Target, an Mrr domain-containing type IV restriction endonuclease from Candidatus Woesearchaeota (possibly a single domain): MGHHTPRRACSKKPCATVGSARKATSTMGQRFERYCAQLYRDAGYRGVRHNVLYTIDKMKVQIDLVYRVRLHERFAECKYRTSDEVGLDEVAKFASQLSLLSVPGKRAEMLTNSTYTLRAAAYAQQQGILLYDLEDLTRMEASRASLLTRLTNRVPDVQRLIRRA

Starting binder, a 74-residue minibinder: MRKATSRDLKRLMYRFKERMLEEGEELSFEEFEEKAYEFRKEYEKEYGIDFSSLERSFQLLIKFAYMEYLLERE

A model of the two together, with the target as the first chain:
């Protein structure tokens, strides 16, 4: 006549993170945006602005990065993912924001520490939006490091960029 | 031993990050990086996967994992 009392009824150390566990996901998104902003500044882009707010009628549209190339602006959205890919819905949302701002997709890009789904990539191509994934970020860092190594024999540390965010 | 894919790298990093949640002491980046390479070596041996072609991606993901590690301990 054994009845299973759930032996897993104990709470398993759920309070180990109490007091210091705060909006880690929102903070990582902000840190990734600042990392991307700094990556662009180190690459020599000028006029890099972060968290640029536009008001169109009663709607607010925030763009993660806006920067200047020659005589026009470019628009970038940064997506930090802990375990999954950037999907179609994220690219479609960004495309809608660009449309509200009357910005063509060819003047825009997305960046992620992850990858993009096939549908996300296909849609971005249709919209003219450039997509940079993790591998692209490593190439951007390598280009920056090569330049800095040539001039100063140094490579910026991401940890220091995090502490400044 | 087969070459790692991007999916392999994501799984490696997910498992490593889970392992590091159990870390009692707050580590420096150098110590954290050492543990990442130790974990990768164990993973490579266990699954017969070679991550050398993804070295730059691995190094960049360690940096992001360290950011997460520090935030989770705050």
């Amino acid at each position: 006549m054994g009845h299973h009392t759930p032996r897993r009824a104990c709470s398993k150390k759920p309070c180990a993170t109490v007091g210091s566990a705060r909006k880690a996901t929102s903070t990582m998104g902000q840190r990734f945006e600042r990392y991307c902003a700094q990556l662009y500044r180190d690459a020599g882009y000028r006029g890099v602005r972060h968290n640029v707010l536009y008001t169109i009628d009663k709607m607010k549209v925030q763009i993660d990065l806006v920067y200047r190339v020659r005589l026009h602006e470019r628009f970038a959205e940064c997506k930090y993912r802990t375990s999954d890919e950037v999907g179609l819905d994220e690219v479609a949302k960004f495309a809608s924001q660009l449309s509200l701002l009357s910005v063509p997709g060819k003047r825009a890009e997305m960046l992620t520490n992850s990858t993009y789904t096939l549908r996300a990539a296909a849609y971005a191509q249709q919209q003219g939006i450039l997509l940079y994934d993790l591998e692209d970020l490593t190439r951007m860092e390598a280009s920056r490091a090569s330049l800095l190594t040539r001039l100063t024999n140094r490579v910026p540390d991401v940890q220091r960029l995090i502490r400044r965010a | 031993m087969r070459k790692a894919t991007s999916r392999d790298l994501k799984r490696l990093m997910y498992r490593f990050k889970e392992r590091m949640l159990e870390e009692g002491e707050e580590l420096s980046f150098e110590e954290f990086e050492e543990k990442a390479y130790e974990f990768r070596k164990e993973y490579e041996k266990e699954y017969g996967i070679d991550f050398s072609s993804l070295e730059r991606s691995f190094q960049l993901l360690i940096k992001f994992a360290y950011m997460e590690y520090l935030l989770e301990r705050e």

The target site combines helical residues, including M28, R31, F32, Y35 and L134 to T138, with loops around Y80 to E85 and N113 to T115. The binder meets it through helices 1 and 3. All structures and effects on binding here are computed, and none is measured. Each variant mutates the incumbent, the best binder so far, and is compared with it.

## Positions 57, 64 and 73

In binder helix 3, S57 touches target L134, F64 sits among target F32, Y35, Y80 and N113, and R73 has no lasting partner. What does S57Q/F64Y/R73T do?

The calculation strongly disfavors it. The binder docks differently, with Y64 against target S83 and hydrogen-bonded to S114, while Q57 and T73 make no stable contact. The added hydroxyl may suit the aromatic pocket poorly, but the three mutations cannot be separated.

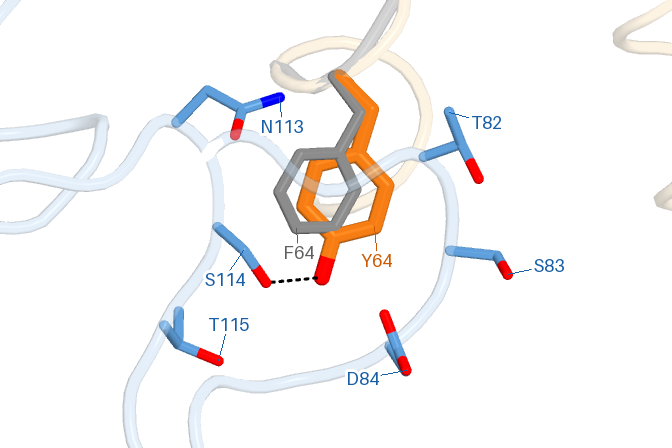
F64Y near target S83, N113 and S114, with the old binder overlaid on the new pose (old side chain gray, new orange, target residues blue). Here and below, any dashes link polar atoms that lie close in one sampled model; a bond that most other predictions lack is treated as absent in the text.

## Histidine at 68

Binder E68, in helix 3, rests against target M28 and Y80 and hydrogen-bonds to Y80. Can E68H do the same job?

This variant is predicted to bind worse. In a different docking arrangement, H68 keeps M28 but loses Y80. A carboxylate is probably the better acceptor for the tyrosine hydroxyl.

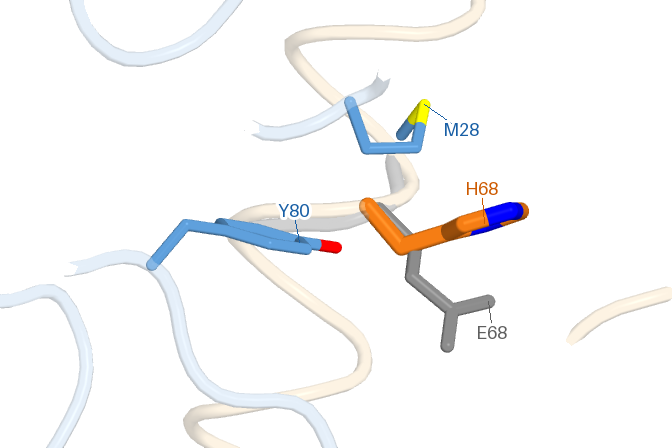
E68H with target M28 and Y80, the old binder overlaid on the new pose.

## Isoleucine at 64

Binder F64 lies against target F32, Y35, Y80 and N113. How does F64I, also hydrophobic, fare?

It is expected to reduce affinity sharply. No reliable complex emerges, so new contacts cannot be read. A smaller, beta-branched side chain plausibly fails to replace a flat ring among aromatic neighbors.

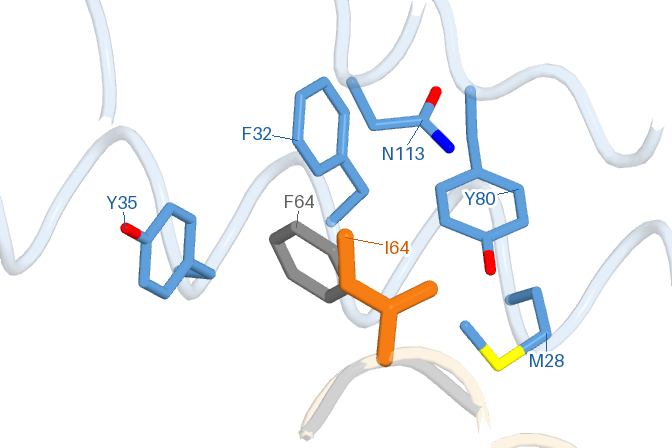
F64I near target F32, Y35 and Y80, the variant overlaid on the earlier pose.

## Aspartate at 68

E68D keeps the charge of the binder residue that touches target M28 and hydrogen-bonds to Y80. What follows from removing one methylene?

The modelled interaction gets much weaker, and the binder cannot be placed with confidence. In this incumbent, the shorter acid may struggle to reach Y80.

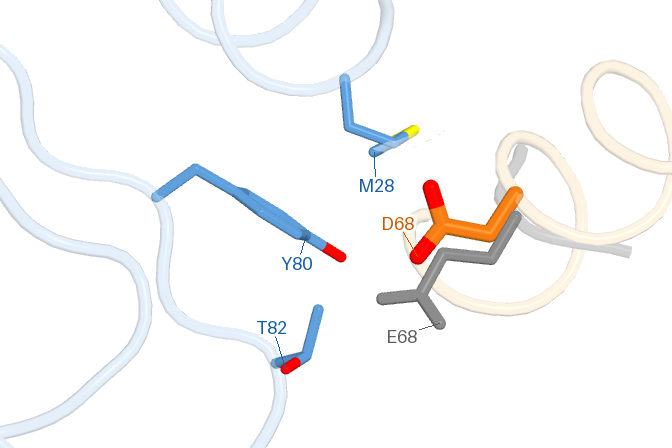
E68D near target M28, Y80 and T82, the variant overlaid on the earlier pose.

## Leucine at 64

Leucine branches farther from the backbone than isoleucine. What happens when F64L replaces the ring beside target F32, Y35, Y80 and N113?

The mutation is predicted to be highly deleterious, leaving no trustworthy binding mode. At this stage, the interface seems to depend on the ring's broad contact surface.

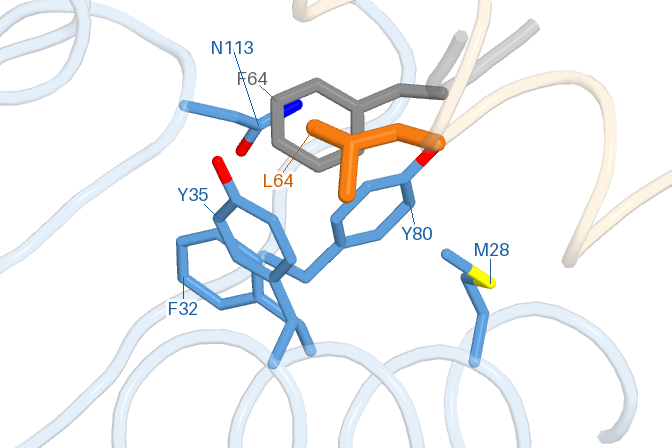
F64L with target M28, F32, Y35, Y80 and N113.

## Phenylalanine at 71

Near the end of helix 3, binder L71 leans on target T27, M28 and R31. What is the effect of the larger side chain in L71F?

It is disfavored by the calculation. F71 touches the same residues, so the contacts do not explain the loss, though the rigid ring may fit less comfortably.

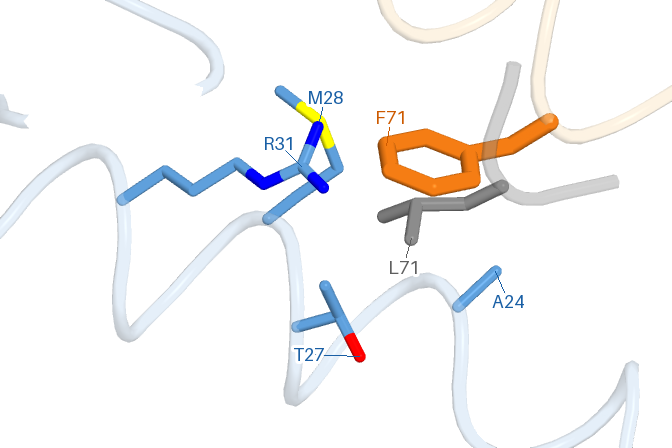
L71F with target A24, T27, M28 and R31.

## Isoleucine at 61

Binder L61, in helix 3, contacts target L134. How does the isomer swap L61I compare?

It is predicted to be neutral, and L61 stays. I61 still meets L134, suggesting that either shape serves. The binder moves a little: its R7 gains a salt bridge to target E85, its K10 trades T115 for R81 and S114, and its K17 loses a hydrogen bond to the T82 backbone.

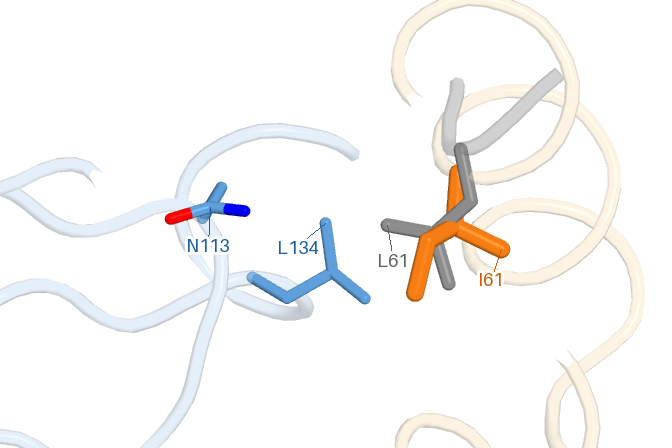
L61I with target N113 and L134.

## Isoleucine at 56

Binder R56, early in helix 3, lies against target T138 without a salt bridge. Where does R56I lead?

Predicted binding is far worse, with no dependable docking. The lone T138 contact hardly explains so large a drop. Arginine's reach, charge or compatibility with a helix could all matter.

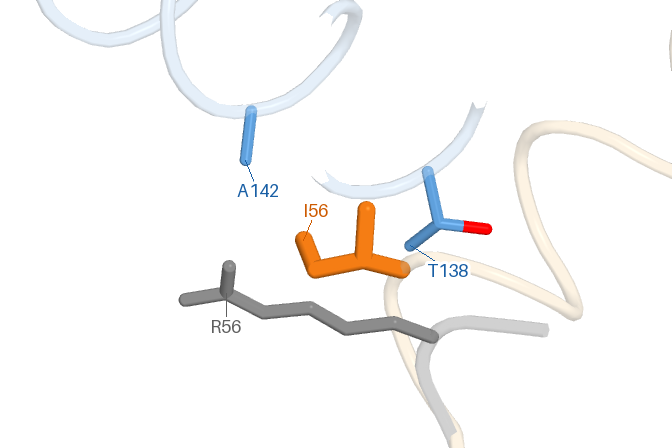
R56I with target T138 and A142.

## Threonine at 74

The binder's terminal residue, E74, only grazes target R31. Does E74T matter?

The modelled interaction is essentially unchanged, so the incumbent stands. T74 has no persistent partner, and binder K10 switches a hydrogen bond from target T115 to the S83 backbone. The terminus probably contributes little.

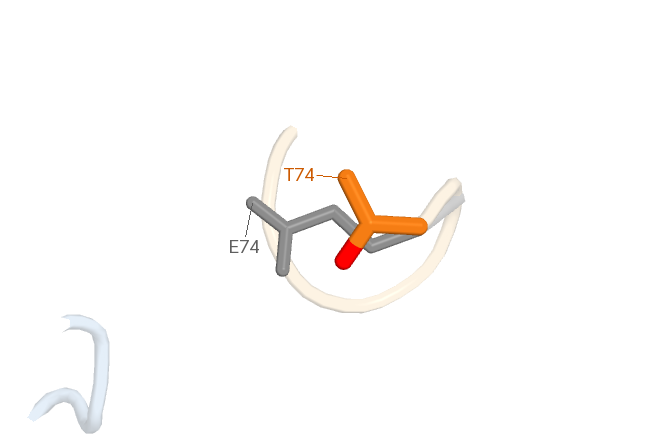
E74T, the old binder overlaid on the new pose, with no target residue near enough to draw.

## Positions 57, 67 and 73

Along binder helix 3, S57 touches target L134, M67 touches target M28, and R73 has no regular contact. What comes of S57T/M67E/R73Q?

The variant is expected to enhance affinity and becomes the incumbent. T57 keeps L134, Q73 stays unengaged, and E67 retains M28 while forming a salt bridge with target R31. The binder resettles, losing hydrogen bonds from K10 to target T115 and from K17 to target T82. The charge pair is an attractive explanation, but no variant isolates it.

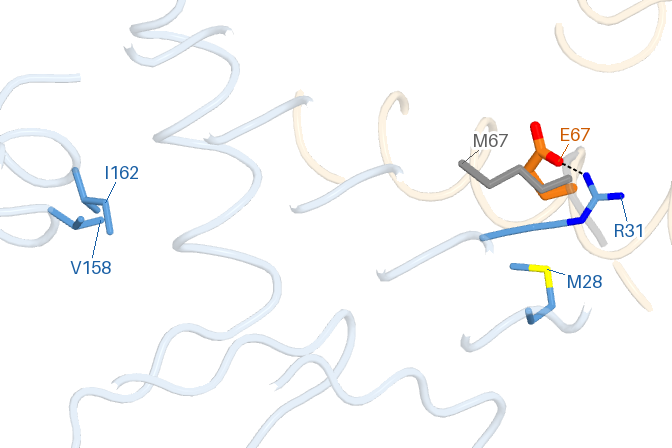
M67E with target M28, R31, V158 and I162.

## Lysine at 54

Binder L54, in the loop before helix 3, has no consistent contact with the target. How does L54K fare?

The calculation favors it, and it is carried forward. K54 forms a salt bridge with target E135, so an idle hydrophobic residue apparently gives way to a useful complementary charge. A small repositioning also brings hydrogen bonds from binder S6 to E135 and from binder K10 to target S114 and T115.

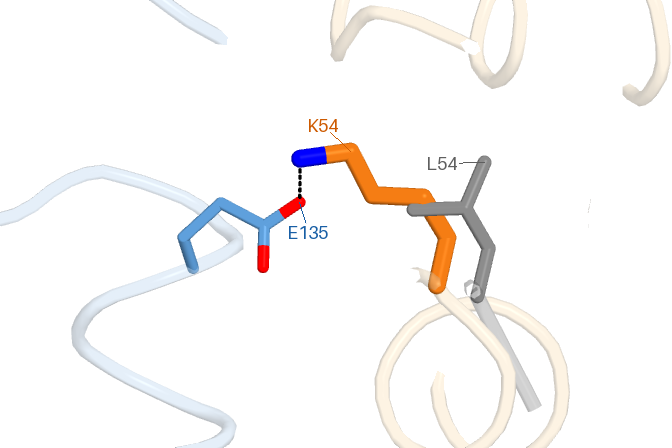
L54K with target E135.

## Positions 7, 10 and 71

In binder helix 1, R7 brushes target E85 and K10 hydrogen-bonds to target S114 and T115. In helix 3, L71 meets target T27, M28 and R31. What does R7H/K10Y/L71E do?

The modelled interaction gets weaker. Yet H7 hydrogen-bonds to E85, Y10 to the target backbone at R81, S83 and D84, and E71 forms a salt bridge with R31 while losing T27. The new polar contacts may not repay the cost of shedding water, and no single mutation can be blamed.

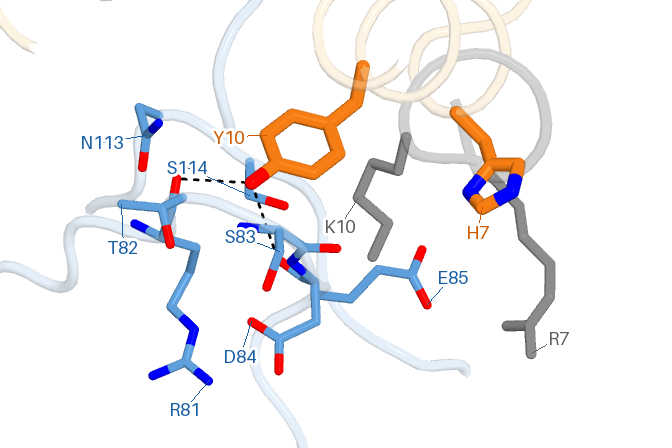
K10Y and R7H with target R81 to E85, N113 and S114.

## Positions 17, 64 and 68

In the incumbent, K17 of helix 1 hydrogen-bonds to the target T82 backbone, F64 contacts target F32, Y35, Y80 and N113, and E68 engages target M28 and Y80. What is the result of K17R/F64L/E68D?

The combination is predicted to be neutral and is not adopted, although F64L and E68D were each very damaging in the starting design. With the binder slightly displaced, R17 rests on T82, L64 meets M28, F32 and Y35, and D68 hydrogen-bonds to Y80. Binder K63 also gains a salt bridge to target E141. Perhaps the stronger incumbent cushions these mutations, or the shorter residues fit better together.

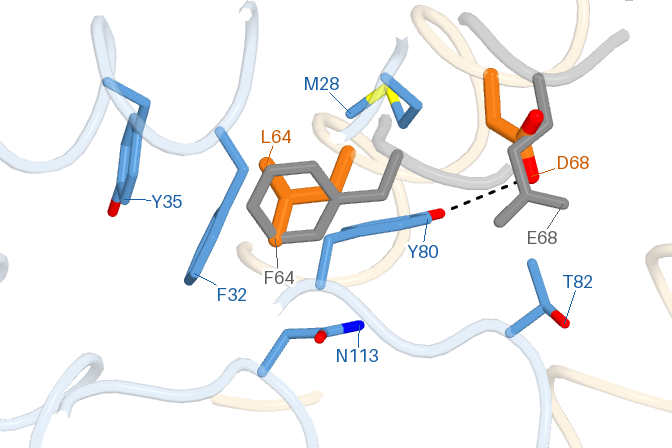
F64L and E68D with target M28, F32, Y35, Y80, T82 and N113.

## Methionine at 10

Binder K10 lies along target S114 and T115 and hydrogen-bonds to both. What happens with the uncharged side chain of K10M?

This variant is predicted to bind better and takes over as incumbent. M10 contacts S114 and reaches target L134. As the binder adjusts, its R7 gains a salt bridge to target E85 and its L60 leaves target Y35. Nonpolar contact, with no charge to bury, probably outweighs the lost hydrogen bonds.

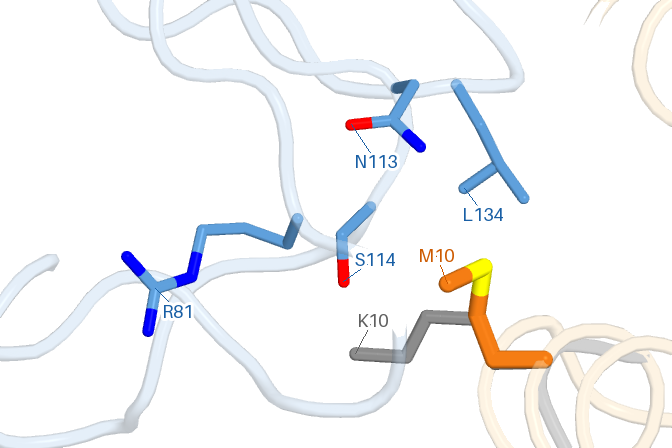
K10M with target R81, N113, S114 and L134, the old binder overlaid on the new pose.

## Phenylalanine at 10

Binder M10 touches target S114 and L134. How does a ring compare, in M10F?

The calculation finds little difference, and methionine is retained. F10 gives up L134 and spreads over target R81 to D84, N113 and S114, while binder T57 loses a hydrogen bond to target E135. The position seems to accept different nonpolar shapes.

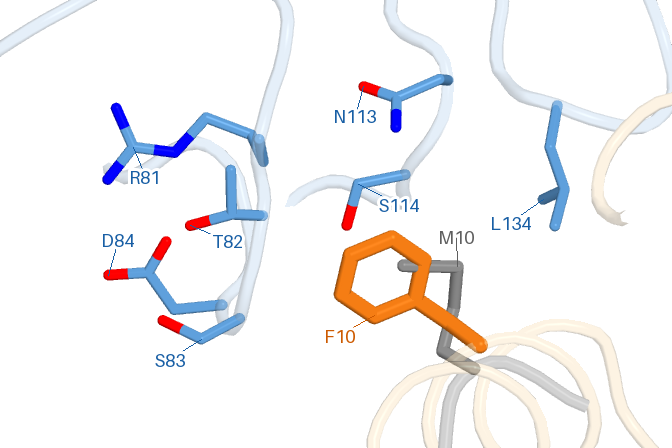
M10F with target R81 to D84, N113, S114 and L134.

## Glutamine at 10

M10Q puts a polar side chain of similar length where methionine meets target S114 and L134. What is the effect?

It is expected to reduce affinity. Q10 only skims target S114 and T115 and misses L134, and binder R7 loses some contact with target E85. This supports the inference that nonpolar character, more than length, helps here.

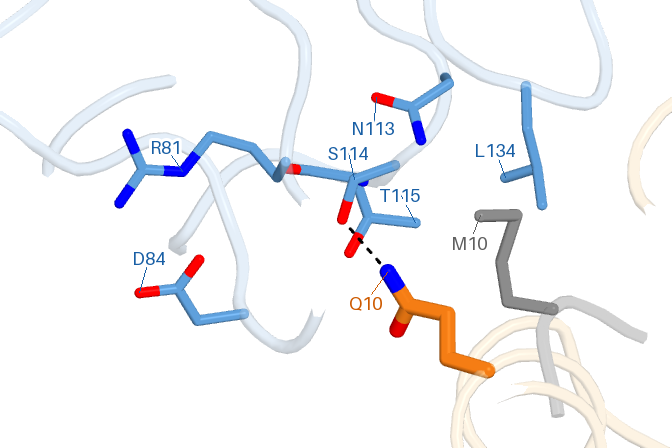
M10Q with target R81, D84, N113 to T115 and L134.

## Valine at 64

Binder F64 now contacts target I162 as well as F32, Y35, Y80 and N113. How does F64V fare in this setting?

It is predicted to be severely deleterious, and no convincing complex forms. Valine is probably too small for the pocket and, like isoleucine, is beta-branched and less suited to a helix.

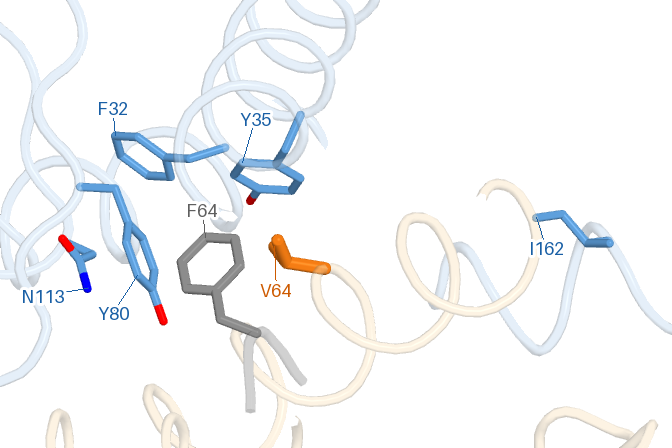
F64V with target F32, Y35, Y80, N113 and I162.

## What the target wants

The best design carries K10M/L54K/S57T/M67E/R73Q. It has a confidently modelled interface and is predicted to bind far better than the start.

Final binder: MRKATSRDLMRLMYRFKERMLEEGEELSFEEFEEKAYEFRKEYEKEYGIDFSSKERTFQLLIKFAYEEYLLEQE

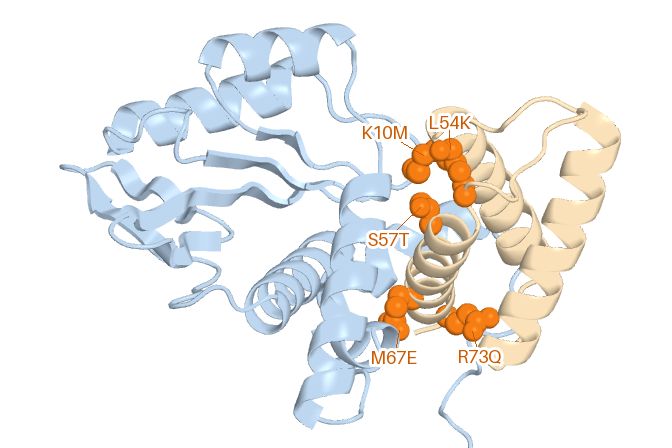
The final complex, with the target pale blue, the binder pale orange and side chains that differ from the start as orange spheres.

The predictions favor a core built on binder helix 3, with phenylalanine at 64 among target F32, Y35 and Y80, and glutamate at 68 hydrogen-bonding to Y80. They also favor keeping binder R56 against target T138 and binder L71 against target M28 and R31. In helix 1, position 10 does best with nonpolar methionine or phenylalanine near target S114.

Around this core, the favored design matches charges: binder K54 with target E135, binder R7 with target E85, and binder E67 with target R31 and R163. Of these, only K54 is tested alone. Positions 61 and 74 tolerate the mutations tried.

The calculations argue against isoleucine or valine at 64, histidine at 68, isoleucine at 56, phenylalanine at 71 and glutamine at 10. Leucine at 64 and aspartate at 68 are risky, tolerated only together with K17R in an already improved binder.